The binder covered a largely helical surface of 2-oxo-4-hydroxy-4-carboxy-5-ureidoimidazoline decarboxylase from Hexacorallia, where nonpolar side chains lie among polar groups and short loops. All structures and binding effects here were computed rather than measured, so they may be mistaken.

Target sequence: MPTMHVQTNKQIVLEIMASQMSISTINALDFKEFIRRFGNVVEGTSLCAAALFSKRPFASFDQFVTVMWQLFDDLPDHCKEGILRNHRDLASRWEALSAESKREQTQAGISIKSLSTKESQEMEYLNEMYKKKFEFPFVICSRLNNKEGISKQIRTRLNNDKDVELKHGIEEVKKIVLLRMKDLVAYGNSKL

The starting minibinder had 64 residues and met the target with its first and third helices: QRRITFEKRMIKFLEKANEKFDEKAFERFFSSVDKGDEDAAFLLVFFFVIAKIIKKKLKKKKKK

Structure prediction before any mutation:
Amino acid sequence: MPTMHVQTNKQIVLEIMASQMSISTINALDFKEFIRRFGNVVEGTSLCAAALFSKRPFASFDQFVTVMWQLFDDLPDHCKEGILRNHRDLASRWEALSAESKREQTQAGISIKSLSTKESQEMEYLNEMYKKKFEFPFVICSRLNNKEGISKQIRTRLNNDKDVELKHGIEEVKKIVLLRMKDLVAYGNSKL
Amino acid sequence: QRRITFEKRMIKFLEKANEKFDEKAFERFFSSVDKGDEDAAFLLVFFFVIAKIIKKKLKKKKKK
Repeated sequence: MPTMHVQTNKQIVLEIMASQMSISTINALDFKEFIRRFGNVVEGTSLCAAALFSKRPFASFDQFVTVMWQLFDDLPDHCKEGILRNHRDLASRWEALSAESKREQTQAGISIKSLSTKESQEMEYLNEMYKKKFEFPFVICSRLNNKEGISKQIRTRLNNDKDVELKHGIEEVKKIVLLRMKDLVAYGNSKL
Repeated sequence: QRRITFEKRMIKFLEKANEKFDEKAFERFFSSVDKGDEDAAFLLVFFFVIAKIIKKKLKKKKKK
């Protein structure tokens, strides 16, 4: 990529500032802006962002995440299944994926663009087996896994009962949400 | 597709509700959704909970 000028560096700094917000900034957003920023933290379920907006103010990033996790835990099972069904299959058609999902699958090496034809066909088969058995998609936090680990987990999890997999799927959604929130929120001190 | 349409309508209603909660408009919206649709049922739980939170929050503002 070509090197950018000073004007372009100012634009990059502005984008970084806009990409992560302090808790005080989050508490001050109007509804439309909050939904725009947080609407896909839970994949395909922007009402979760509306629920978060209504729970403001937040005292900290930890409380912000905890409130969302409690929202999931308080949902009846059919609502939890609805959240899972809003997730696209791993290695699905690129144009069907959200920007967040594209980055996550690319990082894990599991995107349709990263896999061989054989690997894609295998993944499609496993996804269909999983959905046939459980009536919701296989969900895993791909940012915390790699291709080999994901393949092992779907095969192992196919052996579980539906109630176990509903809980497992929601725990994976919680991990995805945490990492997506970390992308958007200036979290804590710089312990690096 | 129907799930996306319901959610967009709910989000638009909730945007207005955060400024002023119209109980008659809420009742009309809630009654208009096809409750036999599995996708609609899941979203209605969220919508109802959020509406209650907004209503409670606006009552606090009005008191003080």

The first design was L14A+K57I. Binder Leu14, in helix 1, only grazed target Phe31, Leu47 and Ala50, while binder Lys57, in helix 3, hydrogen-bonded to the backbone of target Arg56. The pair ranked far worse than the start. No reliable pose emerged, and neither replacement could be blamed from this design alone.

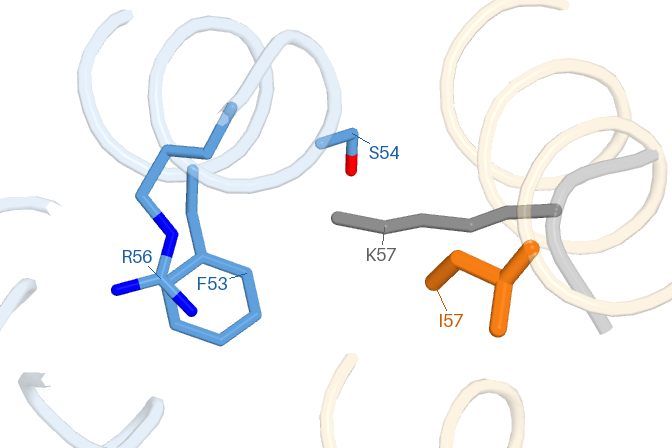
K57I beside target Phe53, Ser54 and Arg56, with the old side chain gray, the new one orange and target residues blue. These views use one predicted model apiece and draw its polar contacts as dashes; a bond that most other predictions lack is treated as absent in the text.

E7Q changed a helix 1 glutamate that lay against target Thr45, Ser46 and Leu47, hydrogen-bonding to the Ser46 side chain and the Ser46 and Leu47 backbone. It scored above the start and became the incumbent, the basis for further replacements. Glutamine kept those bonds and added one to the backbone of target Gly44, probably because an amide can donate as well as accept.

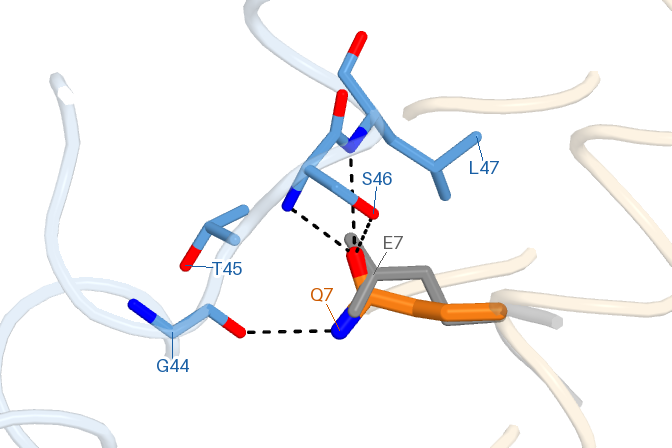
E7Q with target Gly44, Thr45, Ser46 and Leu47.

In helix 3, I50L replaced an isoleucine resting on target Leu47, Ala50 and Ala51. The design ranked worse. The leucine found no steady contact and the pose shifted, separating binder Phe42 from target Cys79 and binder Leu43 from target Leu47. The site may prefer a side chain that branches near the backbone.

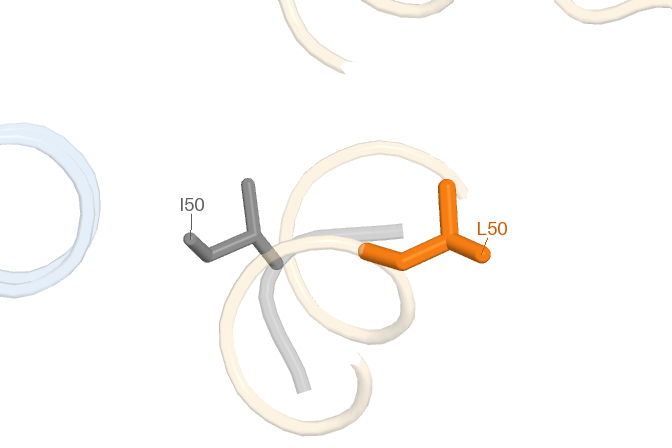
The binder's I50L replacement.

Binder Phe47, also in helix 3, had no lasting target contact when F47I was tried. The score stayed about level, and the incumbent was kept. Isoleucine did not engage the target either, which may explain the indifference, although a few contacts changed elsewhere.

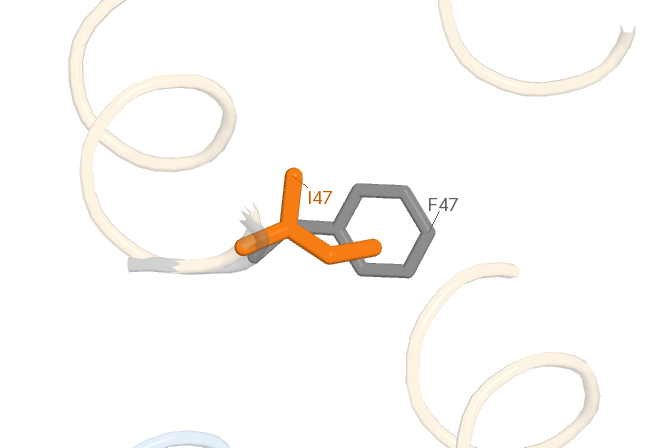
The binder's F47I replacement.

L14A+N18H+S31K altered binder Leu14, now resting on target Phe31, binder Asn18, which touched target Phe53, and a helix 2 serine with no steady partner. It was inferior by the score. Histidine still met Phe53 and the lysine stayed unengaged, but alanine only brushed target Phe31 and Ala50, and binder Ile50 lost Ala50. Thinner packing is a plausible cause, though no replacement was isolated.

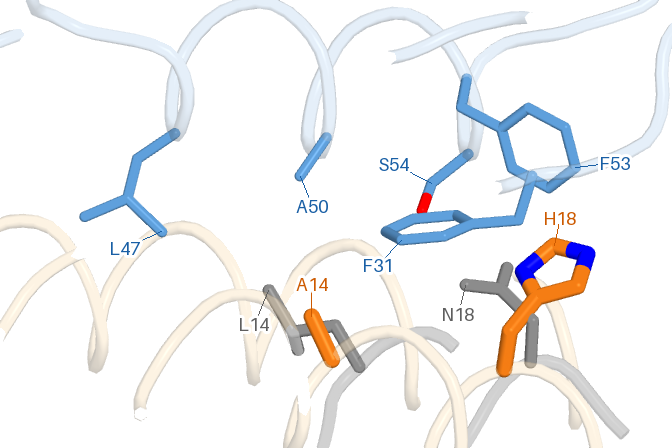
N18H and L14A near target Phe31, Ala50 and Phe53.

Q7R exchanged the glutamine that bonded to the target backbone at Gly44, Ser46 and Leu47. It scored far below the incumbent, and the binder could not be placed with confidence. Arginine is probably too long for this spot, and its side chain cannot accept hydrogen bonds as glutamine and glutamate do.

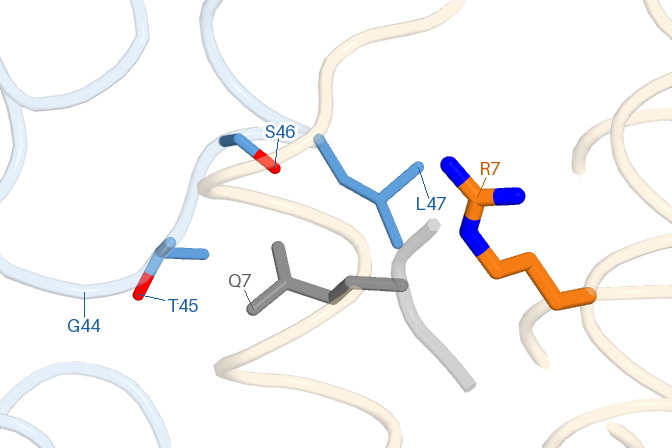
Q7R with target Gly44, Thr45, Ser46 and Leu47.

F47Y added a hydroxyl to binder Phe47, which still lacked a steady target partner. This ranked worse. Tyrosine made no lasting contact either, so the contacts did not explain the drop.

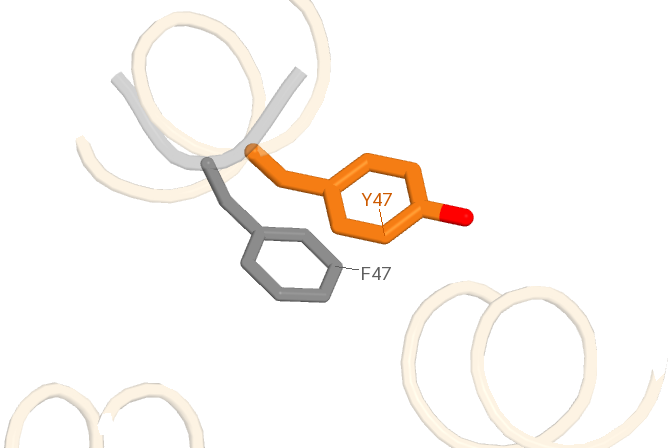
The binder's F47Y replacement.

V45Y enlarged a helix 3 valine that touched target Pro76 and Cys79. Superior by the score, it became the incumbent. Tyrosine kept both partners and reached target Leu75, while binder Glu38 gained a salt bridge to target Arg85. The ring likely covered nonpolar surface beyond the valine's reach.

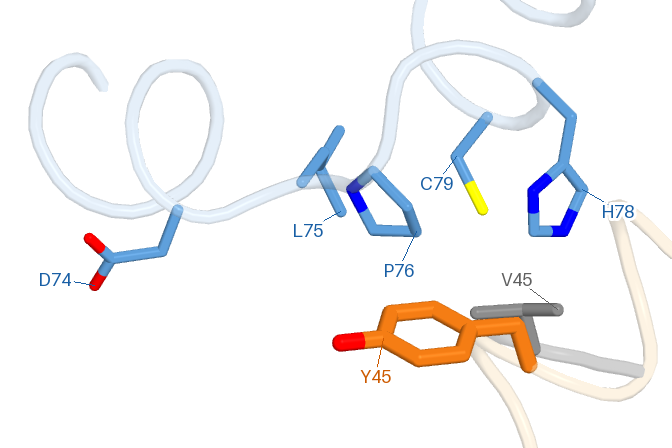
V45Y beside target Leu75, Pro76, His78 and Cys79.

E38R+L43R+K57I changed three helix 3 residues: the glutamate paired with target Arg85, a leucine against target Leu47, and the lysine bonded to the target backbone at Ser54 and Arg56. The combination ranked far worse and gave no dependable pose. Charge repulsion, a buried charge and lost hydrogen bonds could each have contributed.

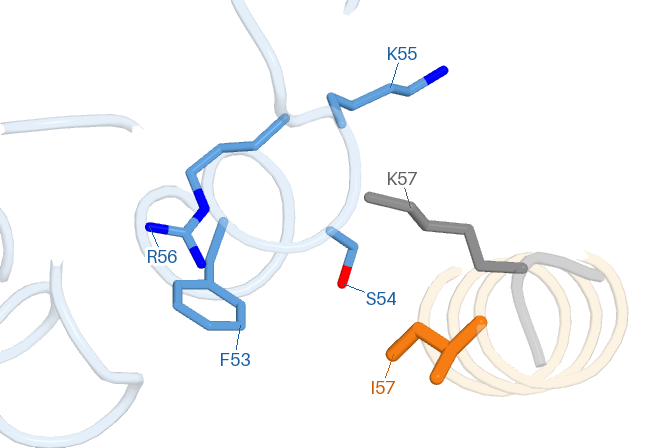
K57I with target Phe53, Ser54, Lys55 and Arg56.

In L43I+I53V, the original helix 3 side chains touched target Leu47 and Ser54, respectively. The design scored below the incumbent. Both new residues kept those partners, but the salt bridge to target Arg85 disappeared, as did the packing of binder Gln7 against target Ser46 and binder Ile50 against target Leu47. Small shape changes seem to have spread across the interface.

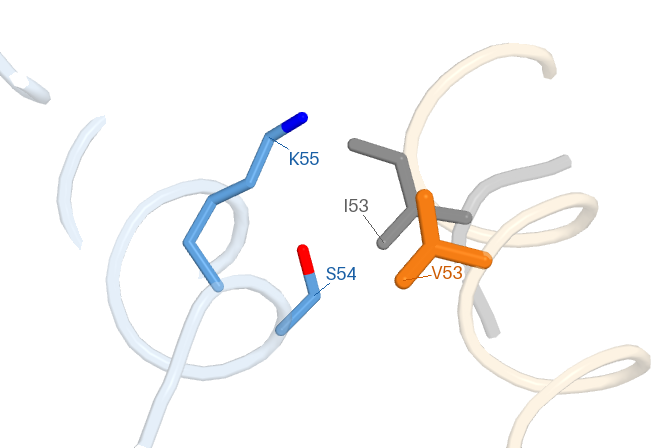
I53V next to target Ser54 and Lys55.

D39E+F46L involved a helix 3 aspartate without steady contacts and a phenylalanine nestled among target Leu47, Cys48, Leu71, Leu75 and Ile83. It ranked better, and both replacements were carried forward. The glutamate stayed unengaged, the leucine touched only target Leu47 and Leu75, and binder Glu15 lost target Lys32. Fewer contacts hardly explain a gain; leucine may have fitted with less strain, or glutamate may have steadied the helix.

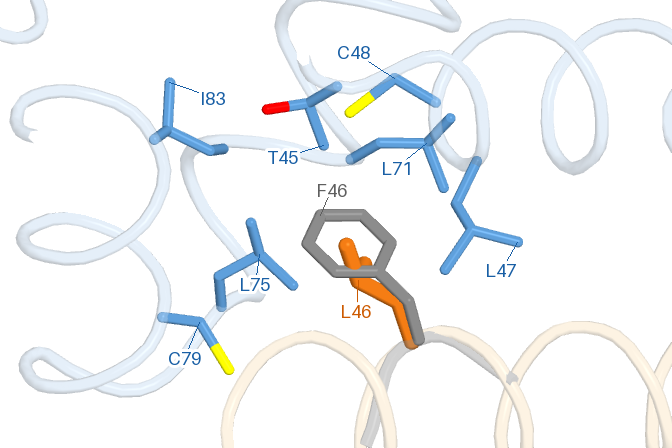
F46L among target Leu47, Cys48, Leu71, Leu75 and Ile83.

Q7E restored glutamate where glutamine bonded to target Gly44, Ser46 and Leu47. The result was roughly a tie, so glutamine stayed. The Gly44 bond was lost, the others held, and binder Asn18 gained a hydrogen bond to target Ser54. Glutamine's earlier advantage apparently depended on the rest of the binder.

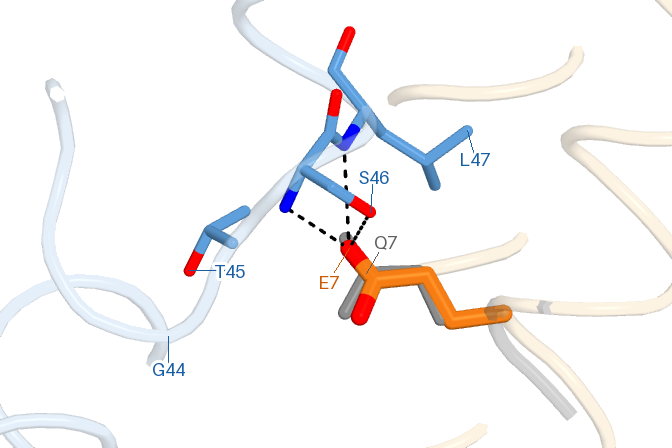
Q7E with target Gly44, Thr45, Ser46 and Leu47.

E15P replaced a helix 1 glutamate lying against target Phe31. By the score it was far inferior. Proline made no steady contact, and binder Lys16 met Phe31 instead. Binder Ile11 lost target Leu47, and binder Arg3 approached the like charge of target Arg88. Lacking a backbone amide hydrogen, proline probably distorted the helix.

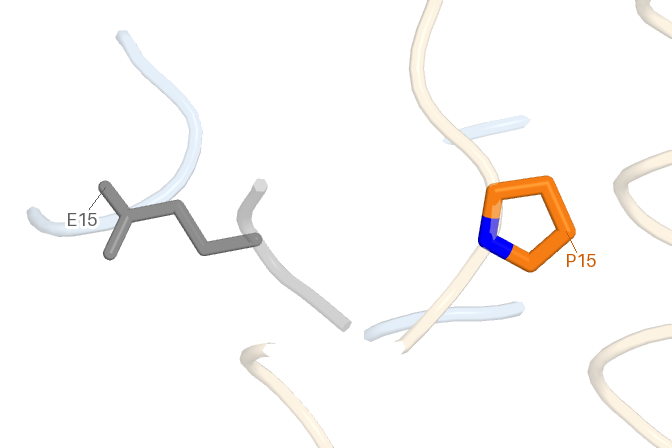
The binder's E15P replacement.

Next came E38R+I50V+I53L. Binder Glu38 by then had no steady partner, binder Ile50 touched target Leu47, Ala50 and Ala51, and binder Ile53 touched target Ser54 and Lys55. This design scored above the incumbent and succeeded it. Arginine formed a salt bridge with target Glu135 and lay against target Arg85 despite their like charges. Valine kept both alanines, and leucine kept Ser54 and Lys55. The bridge may have helped, and valine retained branching near the backbone, but the credit could not be divided.

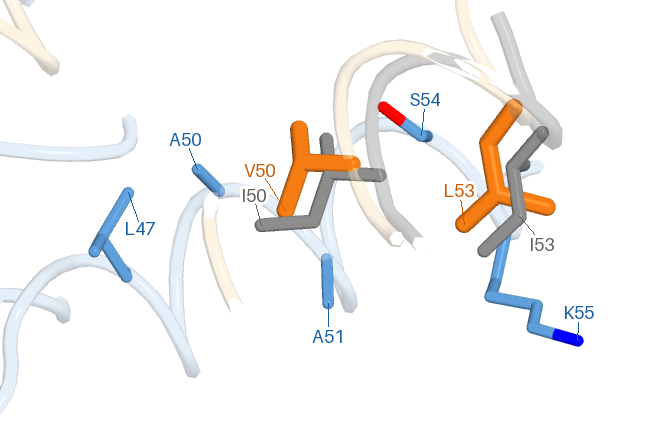
I50V and I53L with target Leu47, Ala50, Ala51, Ser54 and Lys55.

K57I was then tried alone, on a lysine that touched target Ser54 and bonded to the backbone there and at Arg56. It ranked far worse. Isoleucine still touched Ser54 but offered no side-chain hydrogen bonds, suggesting that those bonds mattered and that their loss also hurt the earlier combinations containing K57I.

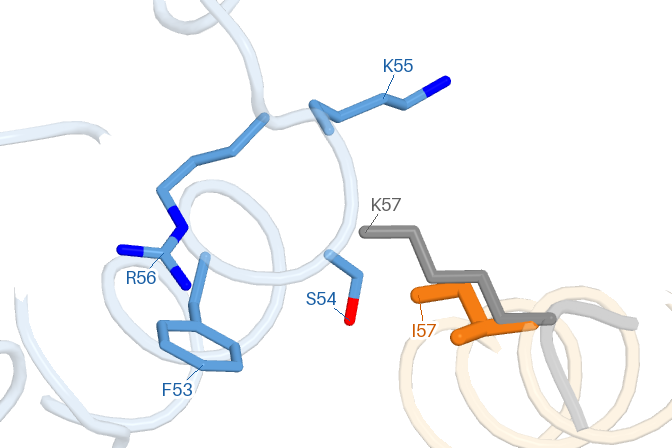
K57I beside target Phe53, Ser54, Lys55 and Arg56.

L43R singled out the binder leucine resting on target Leu47. The design fell far below the incumbent, with no trustworthy pose. A long, charged side chain probably could not be accommodated at this nonpolar contact.

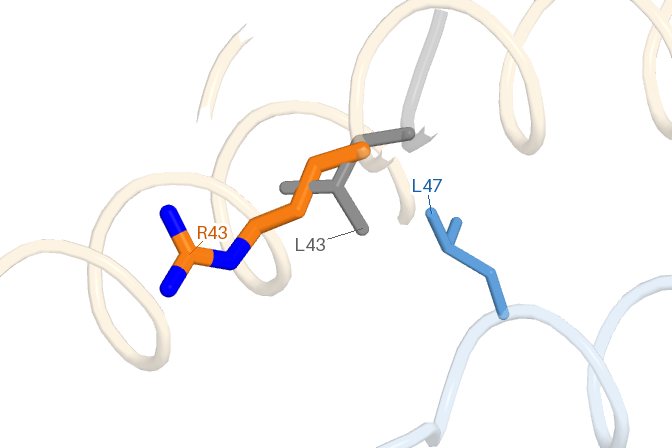
L43R next to target Leu47.

In helix 1, I11K replaced an isoleucine set against target Phe31, Ile35, Ser46 and Leu47. It too ranked far worse, and its placement was uncertain. Lysine would likely have had to shed water in a greasy patch with no countercharge.

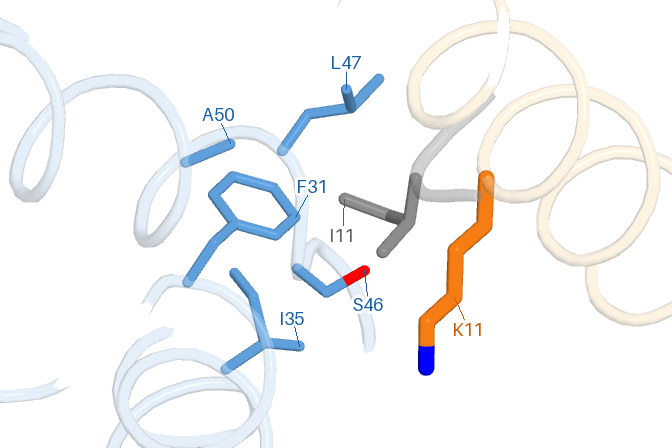
I11K among target Phe31, Ile35, Ser46, Leu47 and Ala50.

E15Y+L46F changed the glutamate on target Phe31 and the leucine on target Leu47 and Leu75. It proved far inferior by the score and yielded no reliable pose. Earlier designs had docked with phenylalanine at binder position 46, which casts suspicion on the tyrosine, but the surrounding sequence had changed and neither was tested alone.

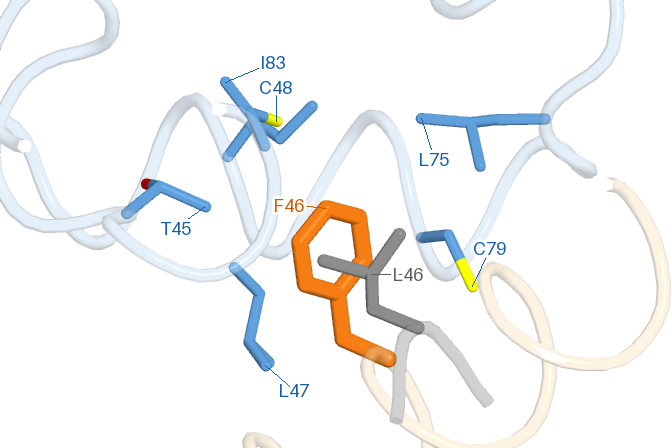
L46F near target Leu47, Cys48, Leu75 and Ile83.

The best design overall was E7Q+E38R+D39E+V45Y+F46L+I50V+I53L, which ranked far better than the start and had a confidently predicted interface.

Its sequence: QRRITFQKRMIKFLEKANEKFDEKAFERFFSSVDKGDREAAFLLYLFFVVAKLIKKKLKKKKKK

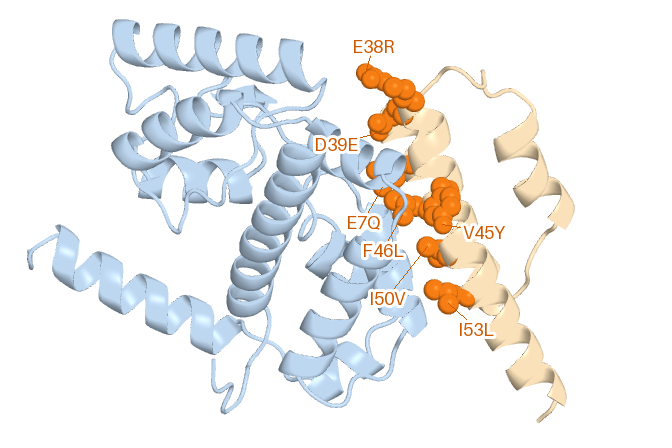
The whole final complex, with the target pale blue, the binder pale orange and side chains that differ from the start as orange spheres.

The predictions favored a nonpolar core around target Leu47, supplied by binder Met10, Ile11, Leu43 and Leu46. On one side, binder Leu14 and Glu15 covered target Phe31. On the other, binder Phe42 met target Cys79, Gly82 and Ile83, while tyrosine at binder position 45 outranked valine over target Leu75 and Pro76. Binder position 50 appeared to suit isoleucine or valine against target Ala50 and Ala51.

Around that core, they favored hydrogen bonds to the target backbone, from glutamine or glutamate at binder position 7 and lysine at 57. Binder Arg38, paired with target Glu135, was supported only as part of a combination, as were binder Glu39, Leu46, Val50 and Leu53. For predicted binding, the binder replacements to avoid were positive charges at 7, 11 or 43, proline at 15 and isoleucine at 57, with smaller penalties for leucine at 50 and tyrosine at 47.